Target, a STAS/SEC14 domain-containing protein from Alphaproteobacteria: MSMTFRIFPERGLVYVRYEGFADLDGTAEAFAAYAAHPDFRPGQRQLVDLSGVTGFDRDFVKLIRLQAQKAGEFGTGATQTLIVYYAPTAESREMAALIQRSWAHIPSVVTRVQETEAGTLEVLGEPERSFAELTKRPA

Starting minibinder: DNNSNKRRLVKVIIKHDGKIHEFEVILAGKIVEALILNFKEAIEGVLKTPSVDPTITKSGDAIRLKMKANGKDIELIKTIL

Modelled complex:
Amino acid sequence: MSMTFRIFPERGLVYVRYEGFADLDGTAEAFAAYAAHPDFRPGQRQLVDLSGVTGFDRDFVKLIRLQAQKAGEFGTGATQTLIVYYAPTAESREMAALIQRSWAHIPSVVTRVQETEAGTLEVLGEPERSFAELTKRPA
Amino acid sequence: DNNSNKRRLVKVIIKHDGKIHEFEVILAGKIVEALILNFKEAIEGVLKTPSVDPTITKSGDAIRLKMKANGKDIELIKTIL
Repeated sequence: MSMTFRIFPERGLVYVRYEGFADLDGTAEAFAAYAAHPDFRPGQRQLVDLSGVTGFDRDFVKLIRLQAQKAGEFGTGATQTLIVYYAPTAESREMAALIQRSWAHIPSVVTRVQETEAGTLEVLGEPERSFAELTKRPA
Repeated sequence: DNNSNKRRLVKVIIKHDGKIHEFEVILAGKIVEALILNFKEAIEGVLKTPSVDPTITKSGDAIRLKMKANGKDIELIKTIL
């Protein structure tokens, strides 16, 4: 039901996490908040954690609207945007595959899908071996 | 090309199953035409079927995609406003 993000401006990275049902209208609202955030910069690499997804919205009208919104932010410069989806479950892999198709013809966006946290971080070029290390959340 | 980087207001109309959906978005001019292919991929991915008889035509500031999926006509029109 929720989508959250945390920007690491010194790294040029954003960590995005979905929990529950991935609602496309809620995703569009969260993306708008990210794009308006003072720490947003074009070309920030996207770590998209889909491990908490239990289902996702399959409305192609909503998906097209969301894609157009994202293309307005990611397609405006010469800078490539790398998006790495952490998709360890069957549901998250299906969602990631659909999203990858929707980016297929936008050359300024490169997408990858990984099934482990360490693999996701390795593709992003980050030294941490888990998302817990990346976020350094207090116990 | 200066025009390829200009941000344009684009109106998108989707006609599907007797319904009309509309929205507006600001896009860089260089990606307006390419994005129609991404919309086709999104439709095919959601419906889990390839489109039948897809056509893309351009007339002035409008790009039109016509296709069939699941036996139903889908039309998507992008117009630079």

All structures and binding changes here are computed predictions, not measurements.

## Candidate 1: Asn38Gln

Replacing the binder's Asn38 with glutamine leaves predicted binding about the same. From helix 1, the asparagine hydrogen-bonds to the target backbone at Ser102 and Trp103. The longer glutamine keeps the Ser102 bond and reaches target Gln67, but lets go of Trp103 and His105. The exchange appears even, and the starting design remains the running best.

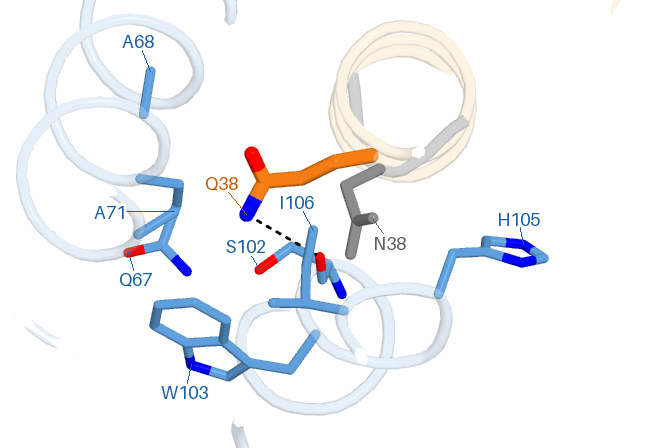
Asn38Gln near target Gln67, Ser102, Trp103 and His105, with the old side chain gray, the new one orange and target residues blue. Only one of the repeated predictions is pictured each time, with dashes for its possible hydrogen bonds; a bond that most other predictions lack is treated as absent in the text.

## Candidate 2: Phe39Ala, Ala42Ile

Together, Phe39Ala and Ala42Ile in helix 1 are predicted to strengthen binding. Ala39 keeps target Ile64 but gives up Ala68. Where Ala42 touches only target Leu63, isoleucine also reaches Phe60, Ile64, Gln67 and Ser102. The branched side chain plausibly fills a largely hydrophobic hollow, though the pair's effects are not separated here. Both replacements carry forward.

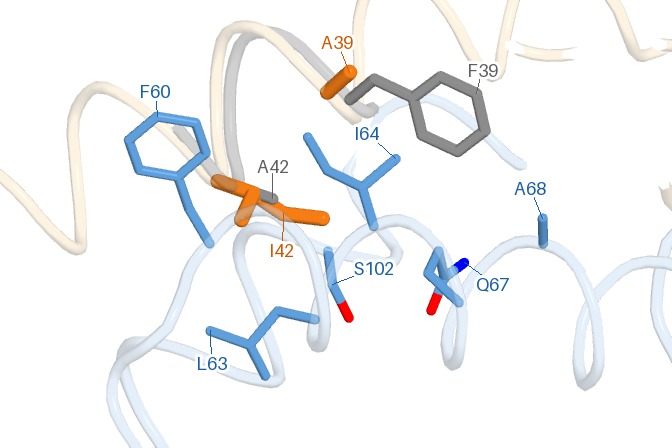
Phe39Ala and Ala42Ile with target Phe60, Leu63, Ile64, Gln67, Ala68 and Ser102.

## Candidate 3: Asn38Ser

Asn38Ser is predicted to boost binding. In the running best, Asn38 hydrogen-bonds to the target backbone at Ser102, Ala104 and His105, whereas serine keeps only the Ser102 bond. Lost contacts do not explain a gain, but a smaller polar residue may let helix 1 seat more comfortably. Ser38 joins the running best.

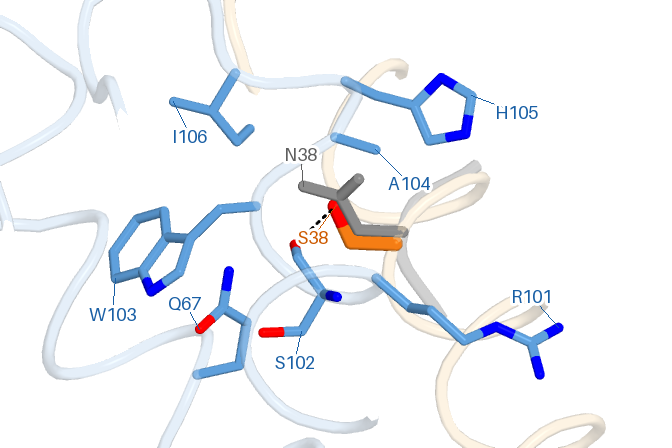
Asn38Ser beside target Ser102, Ala104 and His105.

## Candidate 4: Ile14Val, Ser38Leu, Glu41Leu, Leu65Ile

This combination is predicted to weaken binding greatly, and is dropped. The binder can no longer be placed reliably, so its new contacts are unknown. Leucine side chains cannot supply Ser38's hydrogen bond to target Ser102 or Glu41's salt bridge to target Arg101. Ile14Val shortens a strand 1 residue resting on target Val61 and Ile64, while Leu65 in strand 4 lies outside the interface. No single replacement can be blamed.

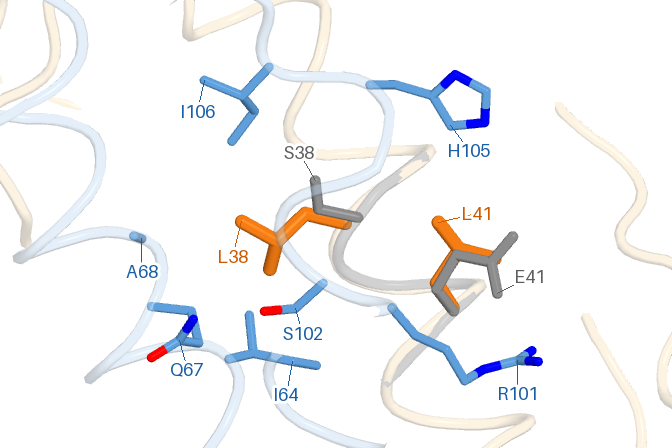
Ser38Leu and Glu41Leu with target Gln67, Arg101, Ser102 and His105.

## Candidate 5: Asn5Lys, Leu37Phe

Predicted binding holds steady with Asn5Lys and Leu37Phe, and neither is kept. Binder loop position 5 has no lasting target contact either way. In helix 1, phenylalanine lies against target His105 as leucine does, so the aromatic ring finds no new partner.

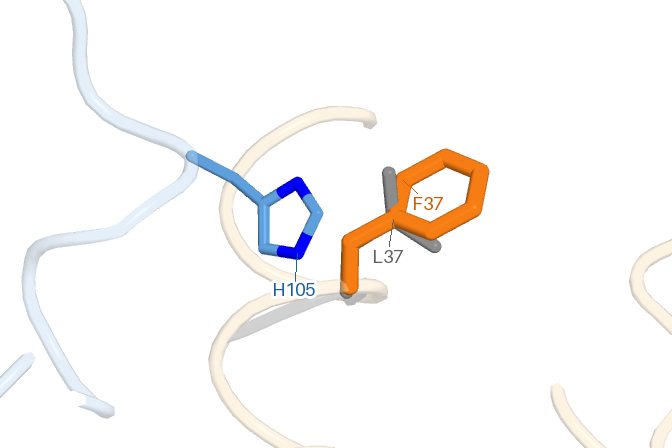
Leu37Phe next to target His105.

## Candidate 6: His16Tyr, Leu27Lys, Ser38Val, Val46Ile

These replacements are predicted to diminish binding, so the running best stands. Tyr16 in strand 1 still meets target Phe60, and Ile46 in helix 1 retains target Arg58, Phe60 and Leu98. Lys27 in strand 2, however, loses leucine's contact with target Ala71, and Val38 trades the hydrogen bond to target Ser102 for contact with Ile106. Either loss could contribute.

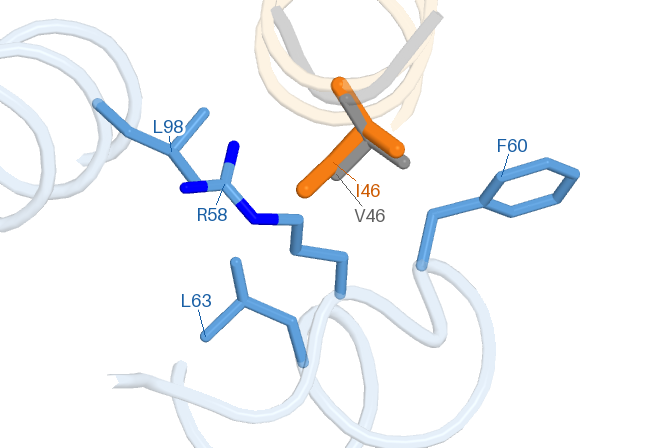
Val46Ile among target Arg58, Phe60, Leu63 and Leu98.

## Candidate 7: Leu27Asp, Ile31Met

Pairing Leu27Asp with Ile31Met is predicted to weaken binding, and both are discarded. Met31 in helix 1 keeps target Gly75 and exchanges Ala71 for Ile106. Asp27 makes no stable target contact, so both positions release target Ala71. As with Lys27, a charged side chain probably suits that nonpolar spot poorly, although neither is tested alone.

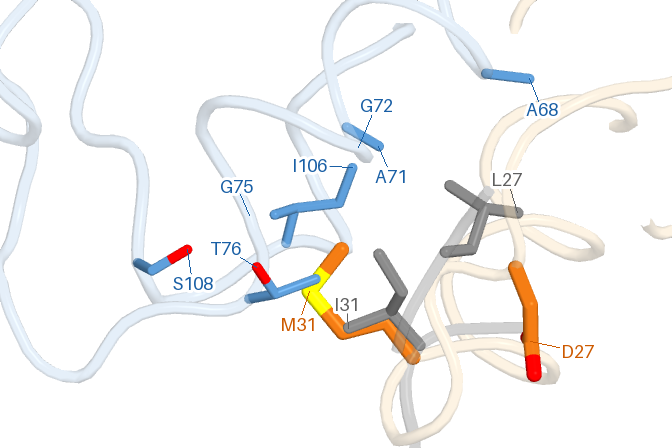
Leu27Asp and Ile31Met with target Ala71, Gly75 and Ile106.

## Candidate 8: Glu41Leu, Ile42Ala

Glu41Leu with Ile42Ala is predicted to diminish binding. Leu41 still touches target Arg101 and makes a backbone hydrogen bond to it, but the salt bridge disappears, as does the one from binder Glu44. Ala42 retains only target Ser102, leaving Phe60, Leu63, Ile64 and Gln67. Lost charge pairing and lost hydrophobic filling may both matter. Glu41 and Ile42 stay.

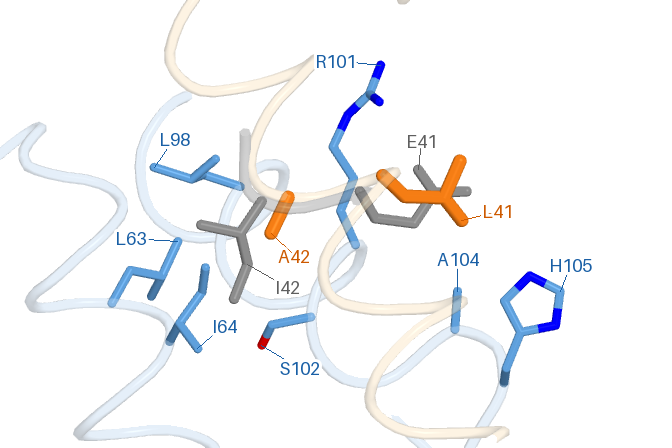
Glu41Leu and Ile42Ala near target Leu63, Ile64, Arg101 and Ser102.

## Candidate 9: Ala69Val

Ala69Val makes no appreciable difference to predicted binding and is not adopted. Neither side chain at this position in the binder's strand 4 engages the target, which fits the outcome.

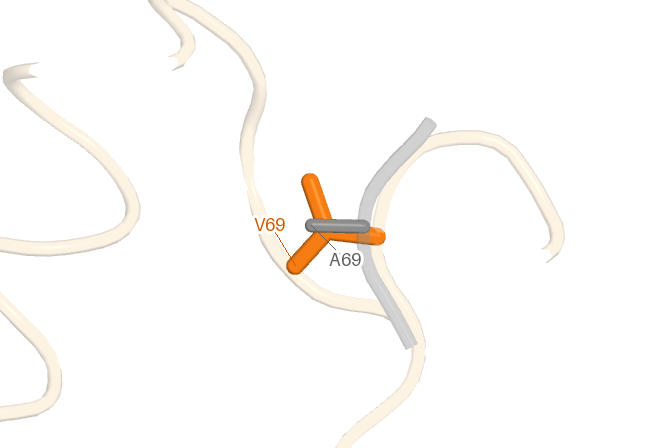
Ala69Val, with no target residue near enough to draw.

## Candidate 10: Ala34Pro, Leu35Val, Ala39Met, Asp61Asn

As a group, these replacements are predicted to weaken binding, and the candidate is set aside. In helix 1, Pro34 keeps target His105 and Met39 keeps target Ile64, while the shorter Val35 only grazes leucine's target partners, Ala71 and Ile106. Binder loop position 61 stays off the interface. Looser packing at 35, added bulk at 39 or helix strain from proline could each be responsible.

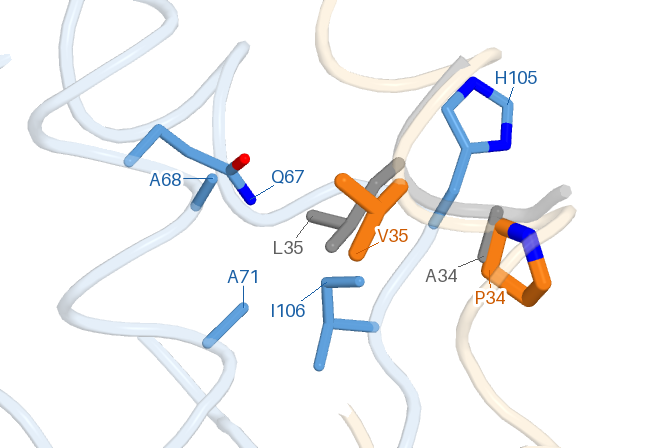
Ala34Pro and Leu35Val with target Ala71, His105 and Ile106.

## Candidate 11: His21Asp

With His21Asp, binding is predicted to stay about level. Aspartate in strand 2 touches target Val61 as histidine does, and binder His16 now reaches Val61 too. The ring at position 21 seems dispensable, but removing it brings no gain, so His21 remains.

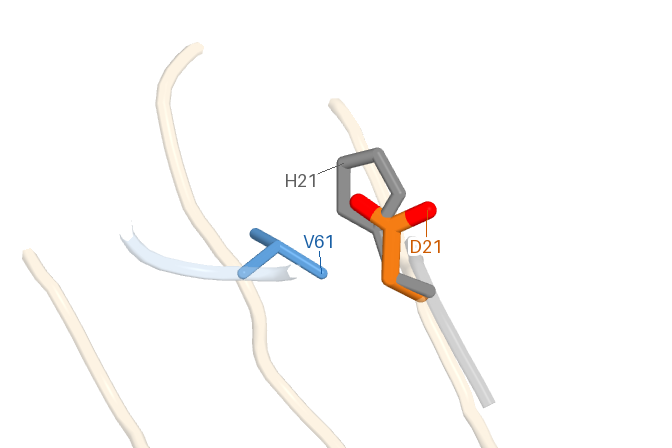
His21Asp beside target Val61.

## Candidate 12: Ala28Val

Ala28Val leaves predicted binding essentially unchanged. Both side chains rest against target Thr76 from strand 2, and valine's extra methyl groups reach nothing further. The running best keeps alanine.

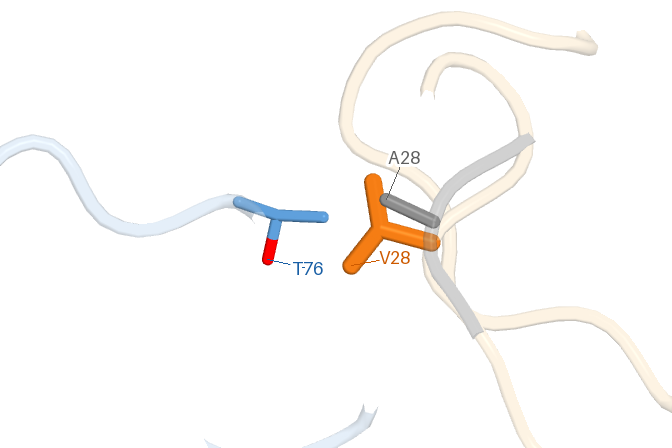
Ala28Val beside target Thr76.

## Candidate 13: His21Asp, Leu35Val

Little change in binding is predicted when His21Asp accompanies Leu35Val, and neither carries forward. Asp21 again touches target Val61, while Val35 shifts from target Ala71 and Ile106 to Ala68. Valine is tolerated here, suggesting that it does not by itself account for candidate 10.

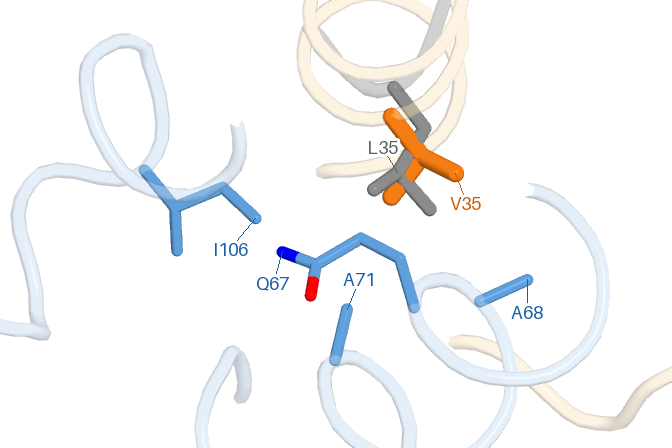
Leu35Val with target Gln67, Ala68, Ala71 and Ile106.

## Candidate 14: Ile14Trp, Phe23Pro, Ile43Phe, Ile74Ala

This set is predicted to diminish binding sharply, and is rejected. No dependable bound arrangement emerges from which to read contacts. In the running best, Ile14, Phe23 and Ile43 together cover target Phe60, Val61, Ile64 and Arg65, and Ile74 in strand 5 just brushes Phe60. Large aromatics at 14 and 43 may crowd this patch, proline may disrupt strand 2, and Ala74 may leave a cavity.

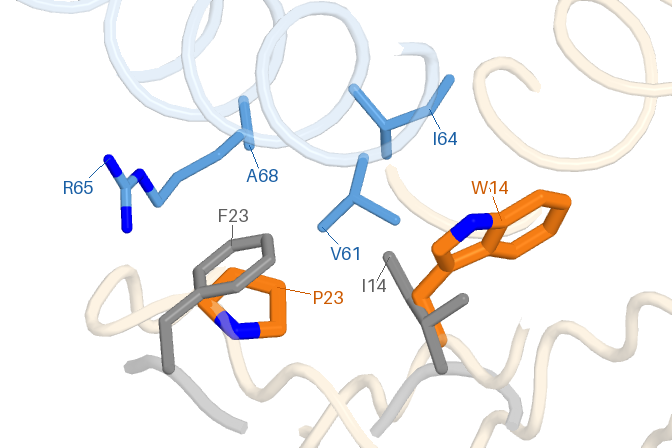
Ile14Trp and Phe23Pro with target Val61, Ile64, Arg65 and Ala68.

## Candidate 15: Ile36Ala, Lys48Gly, Pro54Ala, Asp61Asn

Predicted binding is about the same after these replacements, and none is retained. Binder position 36 in helix 1 and loop positions 54 and 61 have no persistent target contact before or after. Gly48 removes a loop salt bridge to target Glu94, which suggests that this charge pair contributes little.

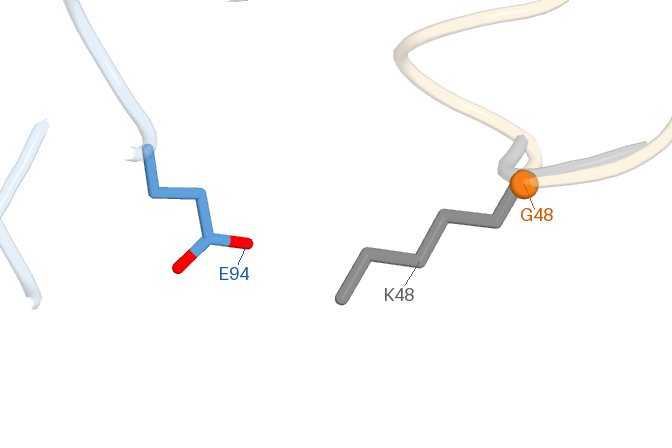
Lys48Gly near target Glu94.

## Candidate 16: Phe23Gln

Phe23Gln is predicted neither to strengthen nor to weaken binding appreciably. Glutamine in strand 2 loses the ring's contact with target Ile64, but stays against Arg65 and hydrogen-bonds to its backbone. Elsewhere, binder Ser38 switches its bond from target Ser102 to His105, and binder Glu41 loses its salt bridge to target Arg101. Gains and losses may cancel, and Phe23 stays.

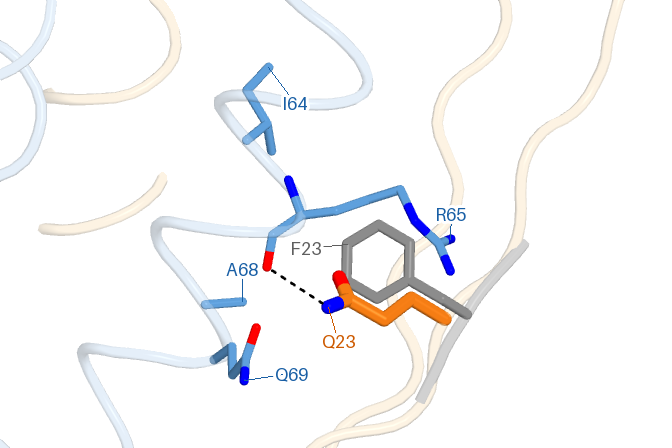
Phe23Gln with target Ile64, Arg65, Ala68 and Gln69.

## Candidate 17: Ala28Val, Ala34Pro, Pro54Val, Lys78Leu

Combined, these replacements are predicted to boost binding, and all enter the running best. Val28 keeps target Thr76, and position 34 moves from target His105 to Ile106. Positions 54, in a loop, and 78, in strand 5, remain off the interface. Binder Phe23 gains target Ala68, binder Leu35 moves from target Ala71 and Ile106 to Gln67 and Ala68, and binder Ile31 also leaves Ala71.

A subtle reseating may explain the gain, but no replacement can take sole credit, and Ala28Val alone is neutral. With Pro34, Val35 and Asn61 each tolerated in another setting, Met39 becomes a plausible, unproven cause of candidate 10's decline.

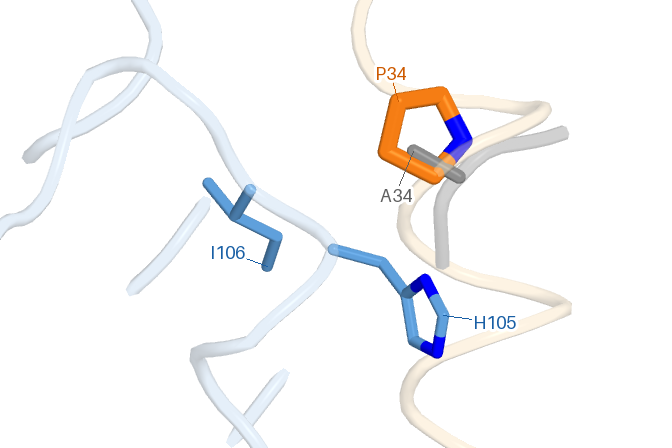
Ala34Pro near target His105 and Ile106.

## The resulting design

Candidate 17 is the overall best. Its replacements, Ala28Val, Ala34Pro, Asn38Ser, Phe39Ala, Ala42Ile, Pro54Val and Lys78Leu, are together predicted to strengthen binding greatly over the start, and its interface is modelled with confidence.

Final sequence: DNNSNKRRLVKVIIKHDGKIHEFEVILVGKIVEPLILSAKEIIEGVLKTPSVDVTITKSGDAIRLKMKANGKDIELILTIL

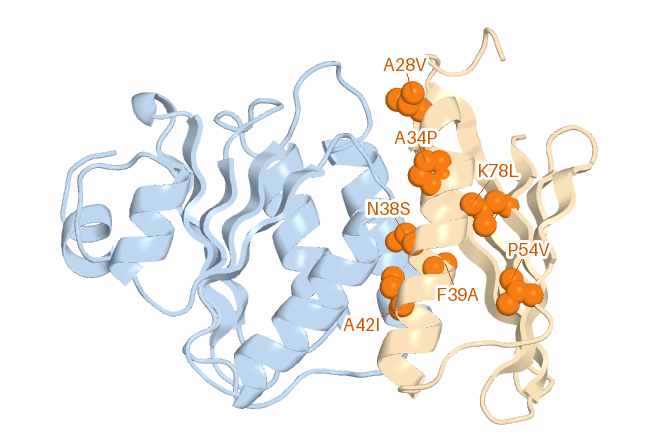
The whole final complex, with the target pale blue, the binder pale orange and side chains that differ from the start as orange spheres.

## What this target wants

The predictions favor hydrophobic cover for the target helix bearing Phe60, Val61, Leu63, Ile64 and Ala68. Binder Ile42 is central, paired with a small Ala39 and supported by Leu35, Ile43, Val46 and Leu47. The binder's strands add Ile14, Phe23 and Val25, with a nonpolar Leu27 reaching target Ala71.

Alongside that patch, they favor a small hydrogen-bonding residue at binder position 38, where serine engages target Gln67 and the Ser102 backbone. Acidic Glu41 and Glu44 complement target Arg101, although Glu41's salt bridge can lapse without a clear penalty. Binder positions 21, 28, 37 and 48 are more permissive, and 23 accepts glutamine.

Judging from combined replacements only, the predictions disfavor shrinking binder Ile42, placing a charge at 27, making 38 or 41 hydrophobic, and pairing bulky aromatics at 14 and 43 with a proline in strand 2.